The target is a DUF3263 domain-containing protein from Nocardiaceae.

Target sequence: MTRTPFPAASRSTTPGAAPLATDPTDPSETDLAMVAFLRRWYVYGGGRAEDILVEFGLAPLEFFGRVKVSLENGVRVTDRALVEPMLAVCRKRLWLGQ

Starting antibody Fv, numbered sequentially along each chain: VH: QVQLQQSGAELVKPGASVKLSCTPSGFSLTADYFQWVKQRPEQGLEWIGRIWPDFDFAKYDPKFQGKATITADTSSNTAYLQLSSLTSEDTAVYYCASRIPRSGGGGFSMYWGQGTTVTVSS VL: DIEMTQSPSSLGVSVGEKVTMSCKSSQNLSVNGLGKYRLAWYQQKPGQSPKLLIYWGSTRASGVPDRFTGTGSGTDFTLTISSVKAEDLAVYYCQQYTYSTSTFGAGTKLELK

Here is the predicted structure of the unmutated complex.
């Protein structure tokens, strides 16, 4: 089973072609790392503020706001069933302000 | 026990391509990202690139653009490095390494494969 | 891209000696205001894969002895071994690992006198 590529990276590629492009429409690698962090921690409530600060240099409101936008803009997590549970965690953390 | 198993040594001719593999045991390829590192004989470490398997997204050092292709297959739990248009400059040991966040938070571990020797000989 | 400069290229030491080695980045590696930097140190013994010693600039990886200390800030970083043991003879690499690209320094080889 082949993985579904990122929306911007799903373009057809020429044989022997350049590596995957860093297209201006691609999410930043930092944003991908933030989604990966939430994927790991969403079952536990999204992760500790201290860990988010050390890993990304962000307060929780900025972190969950950015991850929510990434998920809403259709970042293609291989397991699509995880998208709504992750969004639910973002909404809860944003509502709590923590 | 957590390990990264790399494919065996390769003896290849100039102009050919080679595809190296890296398979975790004791953890999932999707735990975090994988990186590939080159080390020429008696020389230092050179970062080739990294892949986030969950997003099929790879990033490369500019000097490996067009030389290296990093992929991952989550169904076989294996990451790959393909090297094209091989020259003597590609003779090296190639390592894969995976970052694994600590389960309780507050840090990470870095696991390295044993390395795969590629020898490009005419 | 971010250049990483290590010095010296090699060091001769005696067991029990305190040693320091330098790593300089062409760009600031700060993560946040808590003194964390996207800078790691690796040890590589002959014939072996690299082993992570230090990450975030000063955090020891699990199982790394406390004689290994990472210090520094911004662009200037130091690895210190407080009392060298024979098992510490290796090449030491620094690595910047920002979410853009990554770069290793050229290494510092630690040799027994």
């Amino acid at each position: 089973m082949t993985r579904t590529p990122f929306p911007a990276a799903s373009r057809s590629t020429t044989p022997g072609a350049a590596p995957l492009a860093t297209d201006p429409t691609d999410p930043s690698e930092t944003d991908l790392a933030m989604v990966a962090f939430l994927r790991r921690w969403y079952v536990y409530g999204g992760g500790r503020a201290e860990d988010i600060l050390v890993e990304f240099g962000l307060a929780p409101l900025e972190f969950f706001g950015r991850v929510k936008v990434s998920l809403e803009n259709g970042v293609r997590v291989t397991d699509r069933a995880l998208v709504e549970p992750m969004l639910a965690v973002c909404r809860k953390r944003l509502w709590l302000g923590q | 026990q957590v390990q990264l198993q790399q494919s065996g040594a390769e003896l290849v001719k100039p102009g050919a391509s080679v595809k190296l593999s890296c398979t975790p045991s004791g953890f999932s390829l999707t735990a975090d990202y994988f990186q590939w590192v080159k080390q020429r004989p008696e020389q230092g470490l050179e970062w080739i690139g990294r892949i986030w398997p969950d997003f099929d997204f790879a990033k490369y050092d500019p000097k490996f653009q067009g030389k290296a292709t990093i992929t991952a297959d989550t169904s076989s739990n294996t990451a790959y490095l393909q090297l094209s248009s091989l020259t003597s400059e590609d003779t090296a040991v190639y390592y894969c390494a995976s970052r694994i966040p600590r389960s309780g938070g507050g840090g990470f571990s870095m696991y390295w494969g044993q390395g795969t020797t590629v020898t490009v000989s005419s | 891209d971010i250049e990483m400069t290590q010095s010296p290229s090699s060091l001769g030491v005696s067991v029990g000696e305190k040693v320091t080695m330098s790593c300089k980045s062409s760009q600031n590696l700060s993560v946040n205001g808590l003194g964390k930097y996207r800078l790691a140190w690796y040890q590589q013994k002959p014939g072996q894969s690299p082993k992570l010693l230090i990450y975030w600039g000063s955090t020891r990886a699990s199982g790394v002895p406390d004689r290994f200390t990472g210090t520094g800030s911004g662009t200037d970083f130091t690895l210190t071994i407080s009392s060298v043991k024979a098992e510490d003879l290796a090449v030491y690499y620094c690595q910047q690992y920002t979410y853009s690209t990554s770069t290793f320094g050229a290494g510092t080889k630690l040799e027994l006198k």

All structures and all gains or losses in binding described here are computed predictions, and none has been checked by experiment.

Q: What happens in the first trial, with heavy A31S/P101L?

A: The design ranks better and becomes the running best. In CDR-H3, Pro101 rests against target Arg40, whereas leucine also reaches Phe37, plausibly a good hydrophobic match. In CDR-H1, Ala31 only grazes target Arg40, and serine makes no lasting contact. The binder also repositions, giving heavy Lys59 a salt bridge to target Glu29. Leucine looks the likelier contributor, but neither change is tested alone.

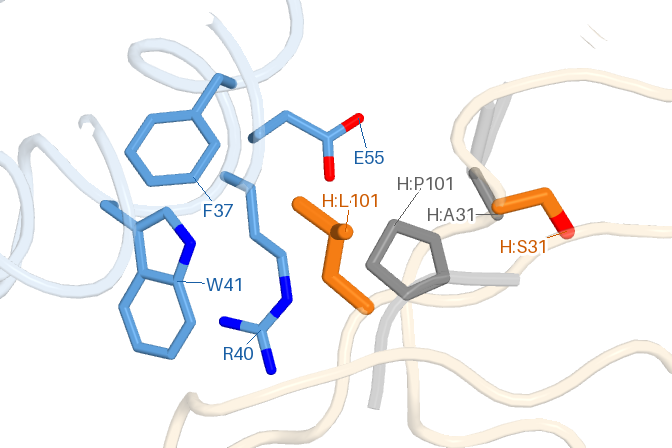
Heavy P101L/A31S near target Phe37 and Arg40, with old side chains gray, new ones orange and target residues blue. Each close-up shows one of several predicted models, with close polar atoms joined by dashes; only those that persist from model to model count as bonds in the text.

Q: How does heavy F57I/G104P compare with that?

A: It ranks worse. Phe57 in CDR-H2 covers target Glu29 and Leu32, while the smaller isoleucine keeps only Leu32. Proline sits more firmly against target Trp41 and Arg48 than glycine does, but it restricts the CDR-H3 backbone, whose hydrogen bonds rearrange. Heavy Lys59 also loses its salt bridge. Either change could be responsible.

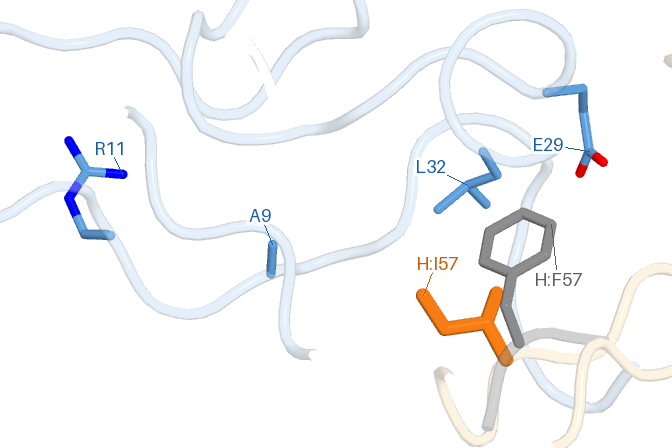
Heavy F57I beside target Glu29 and Leu32.

Q: What about heavy D54N/F55M, two neighbors in CDR-H2?

A: The ranking is about the same, so the running best stays. Asparagine gives up the salt bridge to target Arg39 but keeps the hydrogen bonds with Thr78. Phe55 lies on a hydrophobic patch formed by target Leu32, Val35, Ala36 and Val77, of which methionine retains Val35 and Ala36. Heavy Arg50 and Trp52 lose their bonds to target Glu29, and new contacts from CDR-H3 may compensate.

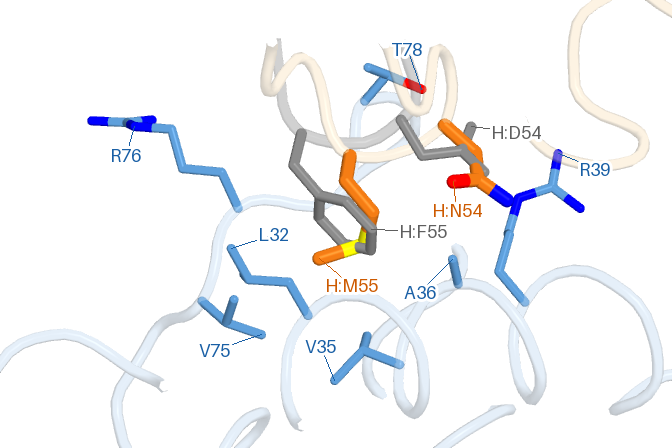
Heavy D54N/F55M near target Val35, Ala36, Arg39 and Thr78.

Q: What does heavy F57Y do?

A: It leaves the ranking essentially unchanged and is not kept. Tyrosine preserves the ring's contacts with target Glu29 and Leu32 and adds a hydrogen bond to Glu29. Such a bond may gain little when both partners could otherwise bond to water.

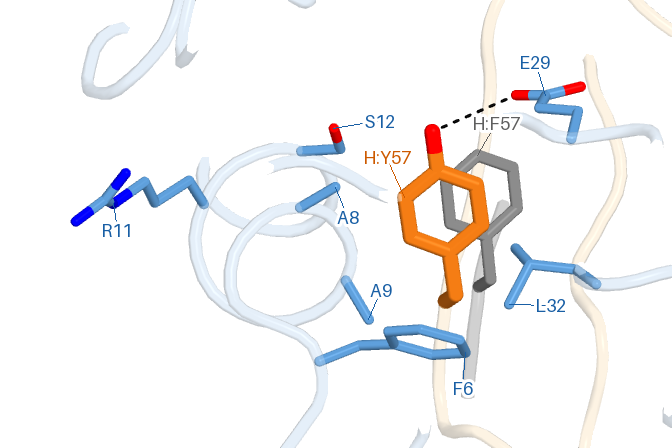
Heavy F57Y with target Glu29 and Leu32.

Q: And heavy F55Y together with light V31E?

A: This pair ranks far worse. Tyr55 hydrogen-bonds to the target backbone at Leu32 and Ala36 but loses Val77. In CDR-L1, Val31 skims the target from Leu53 to Gly57, while glutamate finds no stable partner. A hydroxyl on a hydrophobic patch could be costly, as could a negative charge near target Glu55, and the trial cannot separate them.

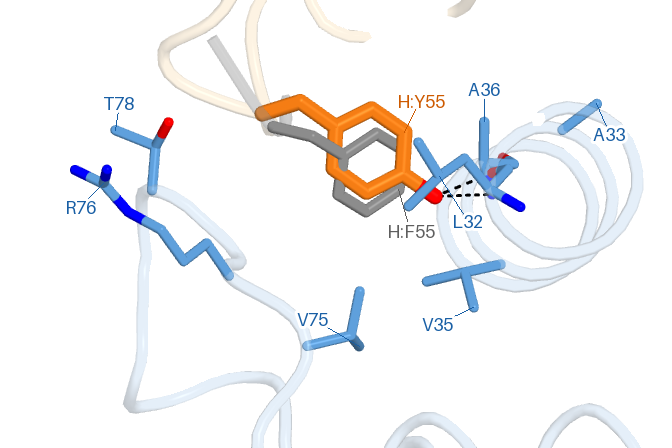
Heavy F55Y near target Leu32, Val35 and Ala36.

Q: Where does heavy F55E stand on its own?

A: Far worse than the running best. Of the target patch that phenylalanine covers, glutamate touches only Ala36. The binder moves, and heavy Arg50 and Trp52 let go of target Glu29. The likely lesson is that a carboxylate, which is costly to strip of water, suits this nonpolar surface poorly.

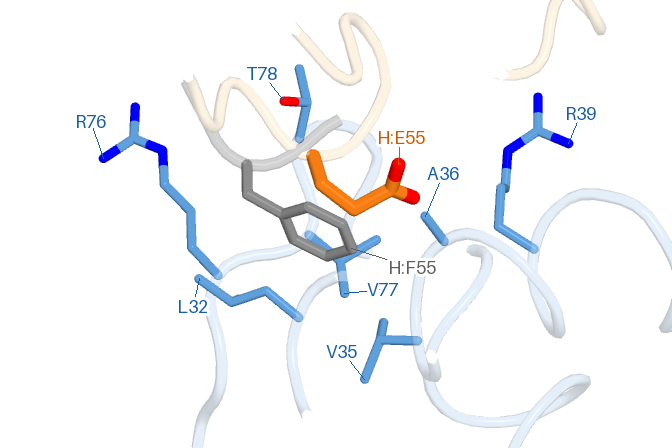
Heavy F55E facing target Leu32, Val35, Ala36 and Val77.

Q: What comes of heavy K59F, further along CDR-H2?

A: It ranks better and is carried forward. Lysine forms a salt bridge with target Glu29, whereas phenylalanine lies against Ala9, Glu29 and Leu32. Heavy Trp52 now reaches target Leu32 too, and heavy Arg50 still pairs with Glu29. With that charge already answered, burying nonpolar surface seems worth more than another salt bridge.

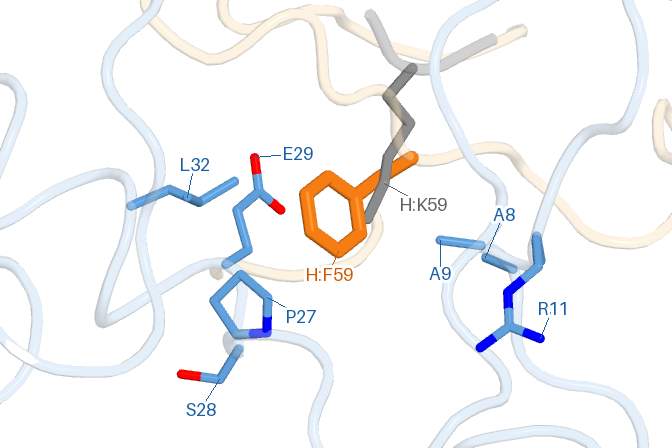
Heavy K59F among target Ala9, Glu29 and Leu32.

Q: How does heavy F55V fare on this background?

A: It ranks about level and is not adopted. Valine holds target Leu32, Val35 and Ala36 but cannot reach Val75 and Val77 as the ring does. Heavy Pro53 gains a backbone hydrogen bond to target Thr78, while heavy Trp52 loses some packing. A small hydrophobic side chain apparently serves as well as phenylalanine here.

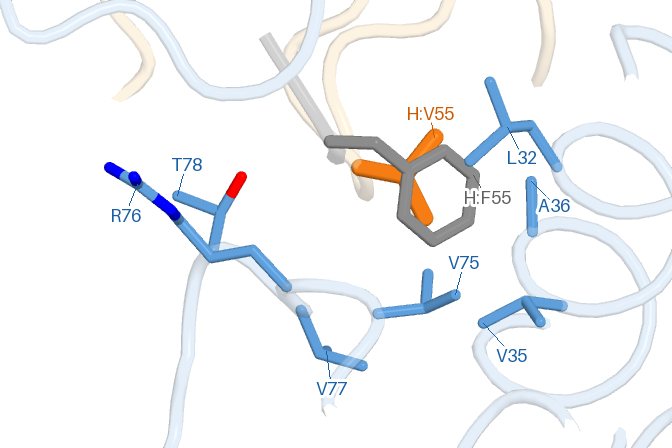
Heavy F55V beside target Leu32, Val35 and Ala36.

Q: What is the effect of heavy F55W/G105S?

A: The design ranks worse. Tryptophan covers much the same target patch, minus Val75, and hydrogen-bonds to the backbone of Leu32. Ser105 in CDR-H3, like the glycine before it, only brushes target Asp51, and now Arg48 as well. The contacts do not explain the drop, though extra bulk or lost loop flexibility might.

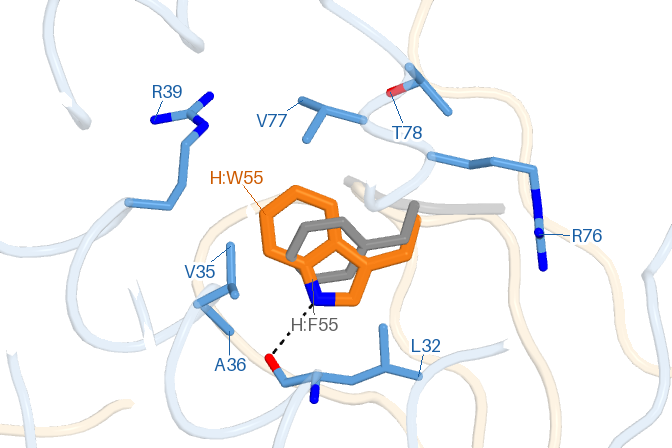
Heavy F55W near target Leu32, Val35, Ala36 and Val77.

Q: Where does heavy F59L/G104L land?

A: It ranks far worse, and the prediction yields no reliable placement of the binder, so there are no new contacts to read. The changes remove the ring lying against target Ala9, Glu29 and Leu32, and put bulk where glycine just skirts Arg48. Which matters more is unknown.

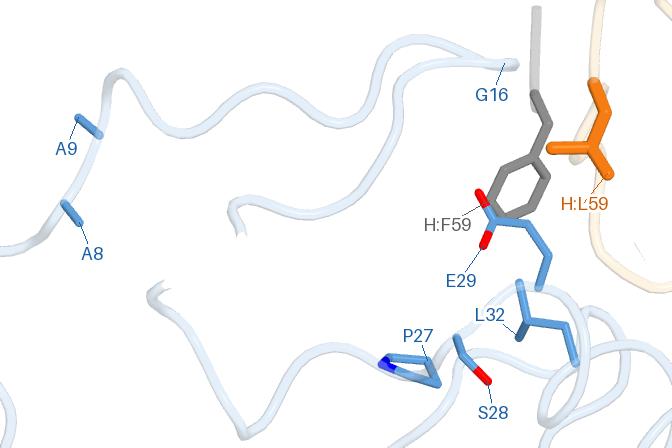
Heavy F59L with target Ala9, Glu29 and Leu32.

Q: What follows from heavy R50N with light S100V?

A: The result ranks far worse. Arg50 in CDR-H2 forms a salt bridge with target Glu29, while the short, neutral asparagine makes no persistent contact. Position 100 in CDR-L3 stays marginal, with valine grazing target Phe6, Pro7 and Glu29. Leaving Glu29 without its positive partner is a plausible cause, although the valine may share the blame.

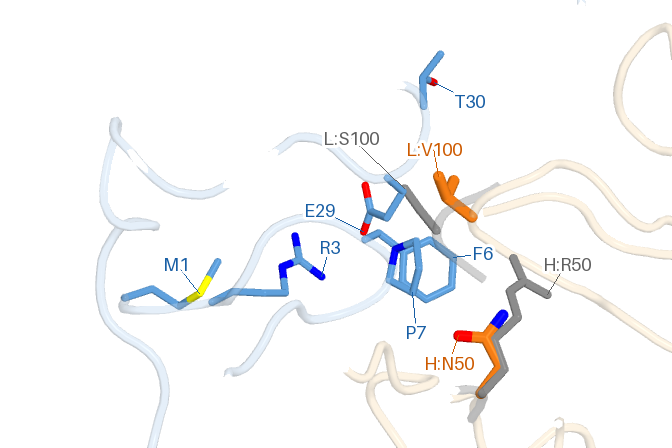
Heavy R50N and light S100V near target Phe6, Pro7 and Glu29.

Q: How does light V31I rank?

A: About the same, and the running best is retained. Isoleucine makes the same glancing contact as valine with the target from Leu53 to Gly57. One more carbon at this edge of the interface seems to bury little.

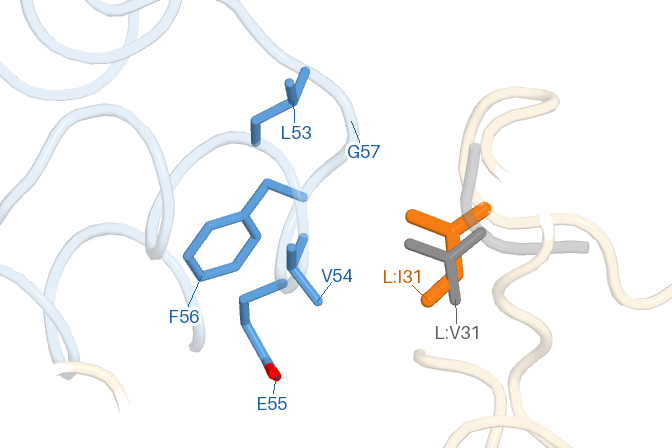
Light V31I alongside target Leu53 to Gly57.

Q: What happens with heavy F55W/F57W?

A: The pair ranks worse. Trp55 again hydrogen-bonds to the backbone of target Leu32, and it trades Ala36 and Val75 for Arg76. Trp57 keeps the contacts that phenylalanine now has with target Asp26, Pro27 and Leu32, and adds Phe6. Both designs containing Trp55 rank worse, which suggests it is too bulky, but it is never tested alone.

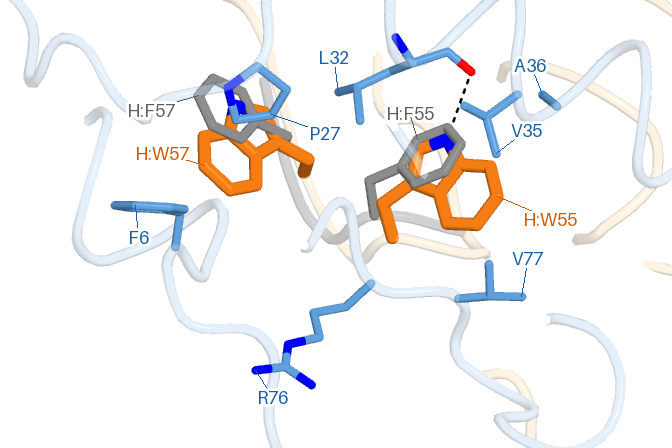
Heavy F55W/F57W near target Phe6, Pro27, Leu32 and Val35.

Q: And what of heavy W52L/A58Q in CDR-H2?

A: It ranks far worse. Trp52 hydrogen-bonds to target Glu29 and spreads across Leu32, Ala33 and Ala36. Leucine has no side-chain donor and reaches only Leu32. Ala58 scarcely meets target Ala9, and glutamine has no regular contact. Losing tryptophan's combined polar and nonpolar fit is the likelier explanation, though the changes come together.

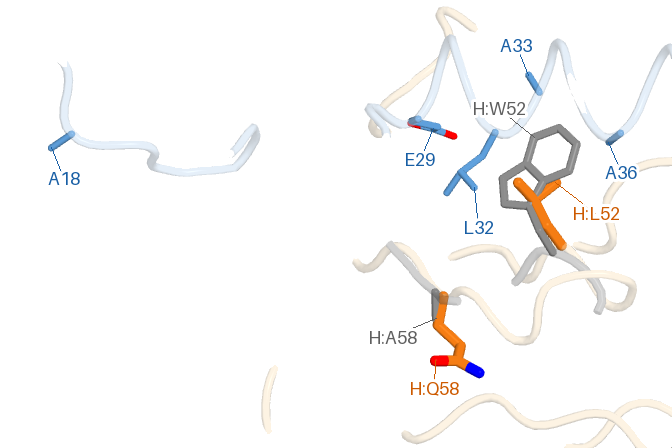
Heavy W52L/A58Q near target Glu29, Leu32, Ala33 and Ala36.

Q: What does heavy L101M bring?

A: No real change in rank, so leucine stays. In the running best, Leu101 only lightly touches target Phe37, Arg40 and Trp41, while methionine settles against Phe37 and Glu55. The two hydrophobic side chains are similar in size and appear interchangeable here.

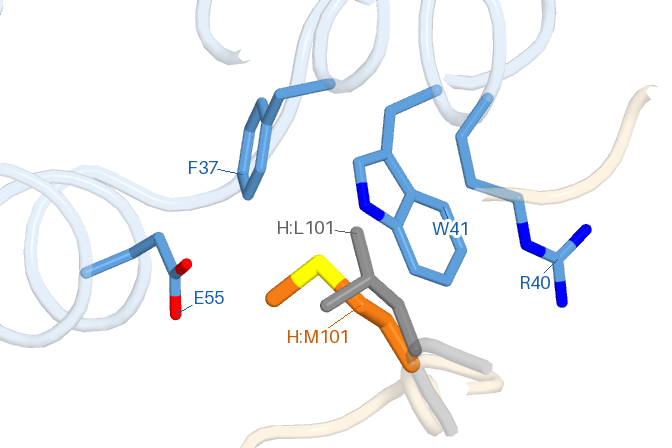
Heavy L101M among target Phe37, Arg40, Trp41 and Glu55.

Q: How does heavy D54A/F55V compare?

A: It ranks better and becomes the running best. Alanine gives up the salt bridge to target Arg39 but nestles against Ala36 and Arg39, and the hydrogen bonds with Thr78 survive. Valine contacts target Leu32 and Val35, while heavy Pro53 and framework Thr74 both engage target Thr78. Since F55V alone is neutral on this background, the gain points to D54A or to the combination. Smaller side chains may let the loop sit more comfortably against Thr78.

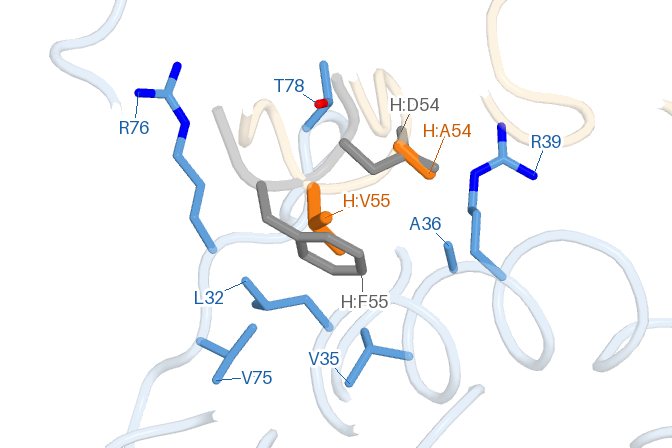
Heavy D54A/F55V near target Leu32, Val35, Ala36, Arg39 and Thr78.

That design is the best overall. It carries heavy A31S/D54A/F55V/K59F/P101L with the light chain unchanged, ranks far better than the start, and has a confidently predicted interface.

Final sequence: VH: QVQLQQSGAELVKPGASVKLSCTPSGFSLTSDYFQWVKQRPEQGLEWIGRIWPAVDFAFYDPKFQGKATITADTSSNTAYLQLSSLTSEDTAVYYCASRILRSGGGGFSMYWGQGTTVTVSS VL: DIEMTQSPSSLGVSVGEKVTMSCKSSQNLSVNGLGKYRLAWYQQKPGQSPKLLIYWGSTRASGVPDRFTGTGSGTDFTLTISSVKAEDLAVYYCQQYTYSTSTFGAGTKLELK

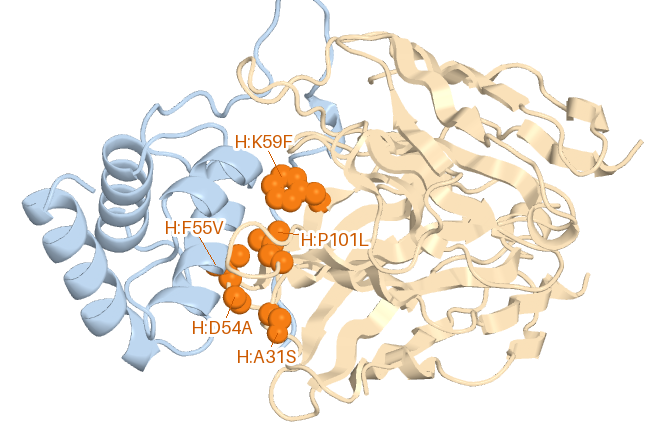
The whole final complex, with the target pale blue, the binder pale orange and side chains that differ from the start as orange spheres.

For this target, the predictions favor a CDR-H2 that answers Glu29 with a positive charge at heavy 50 and a hydrogen-bonding aromatic at heavy 52. Target Leu32 and its neighbors want nonpolar cover: phenylalanine at heavy 59, phenylalanine or tyrosine at heavy 57, and valine or phenylalanine at heavy 55. Alanine at heavy 54 works well beside that valine, preserving the backbone bonds to target Thr78 with no need for a salt bridge to Arg39. Target Phe37 accepts leucine or methionine at heavy 101.

Other contacts in the final model are never varied, so their importance is untested. Heavy Asp56 pairs with target Arg76; heavy Arg99 and light Arg38 and Tyr99 bond to target Glu55; and light Leu34, Lys36 and Trp56 cover target Leu53 and Val54.

The clearest thing to avoid is a negative charge at heavy 55. On the weaker evidence of paired changes, the predictions also disfavor tyrosine or tryptophan there, glutamate at light 31, giving up heavy Arg50 or Trp52, and replacing heavy Gly104 or Gly105, whose backbones bond to target Asp51 in the final model.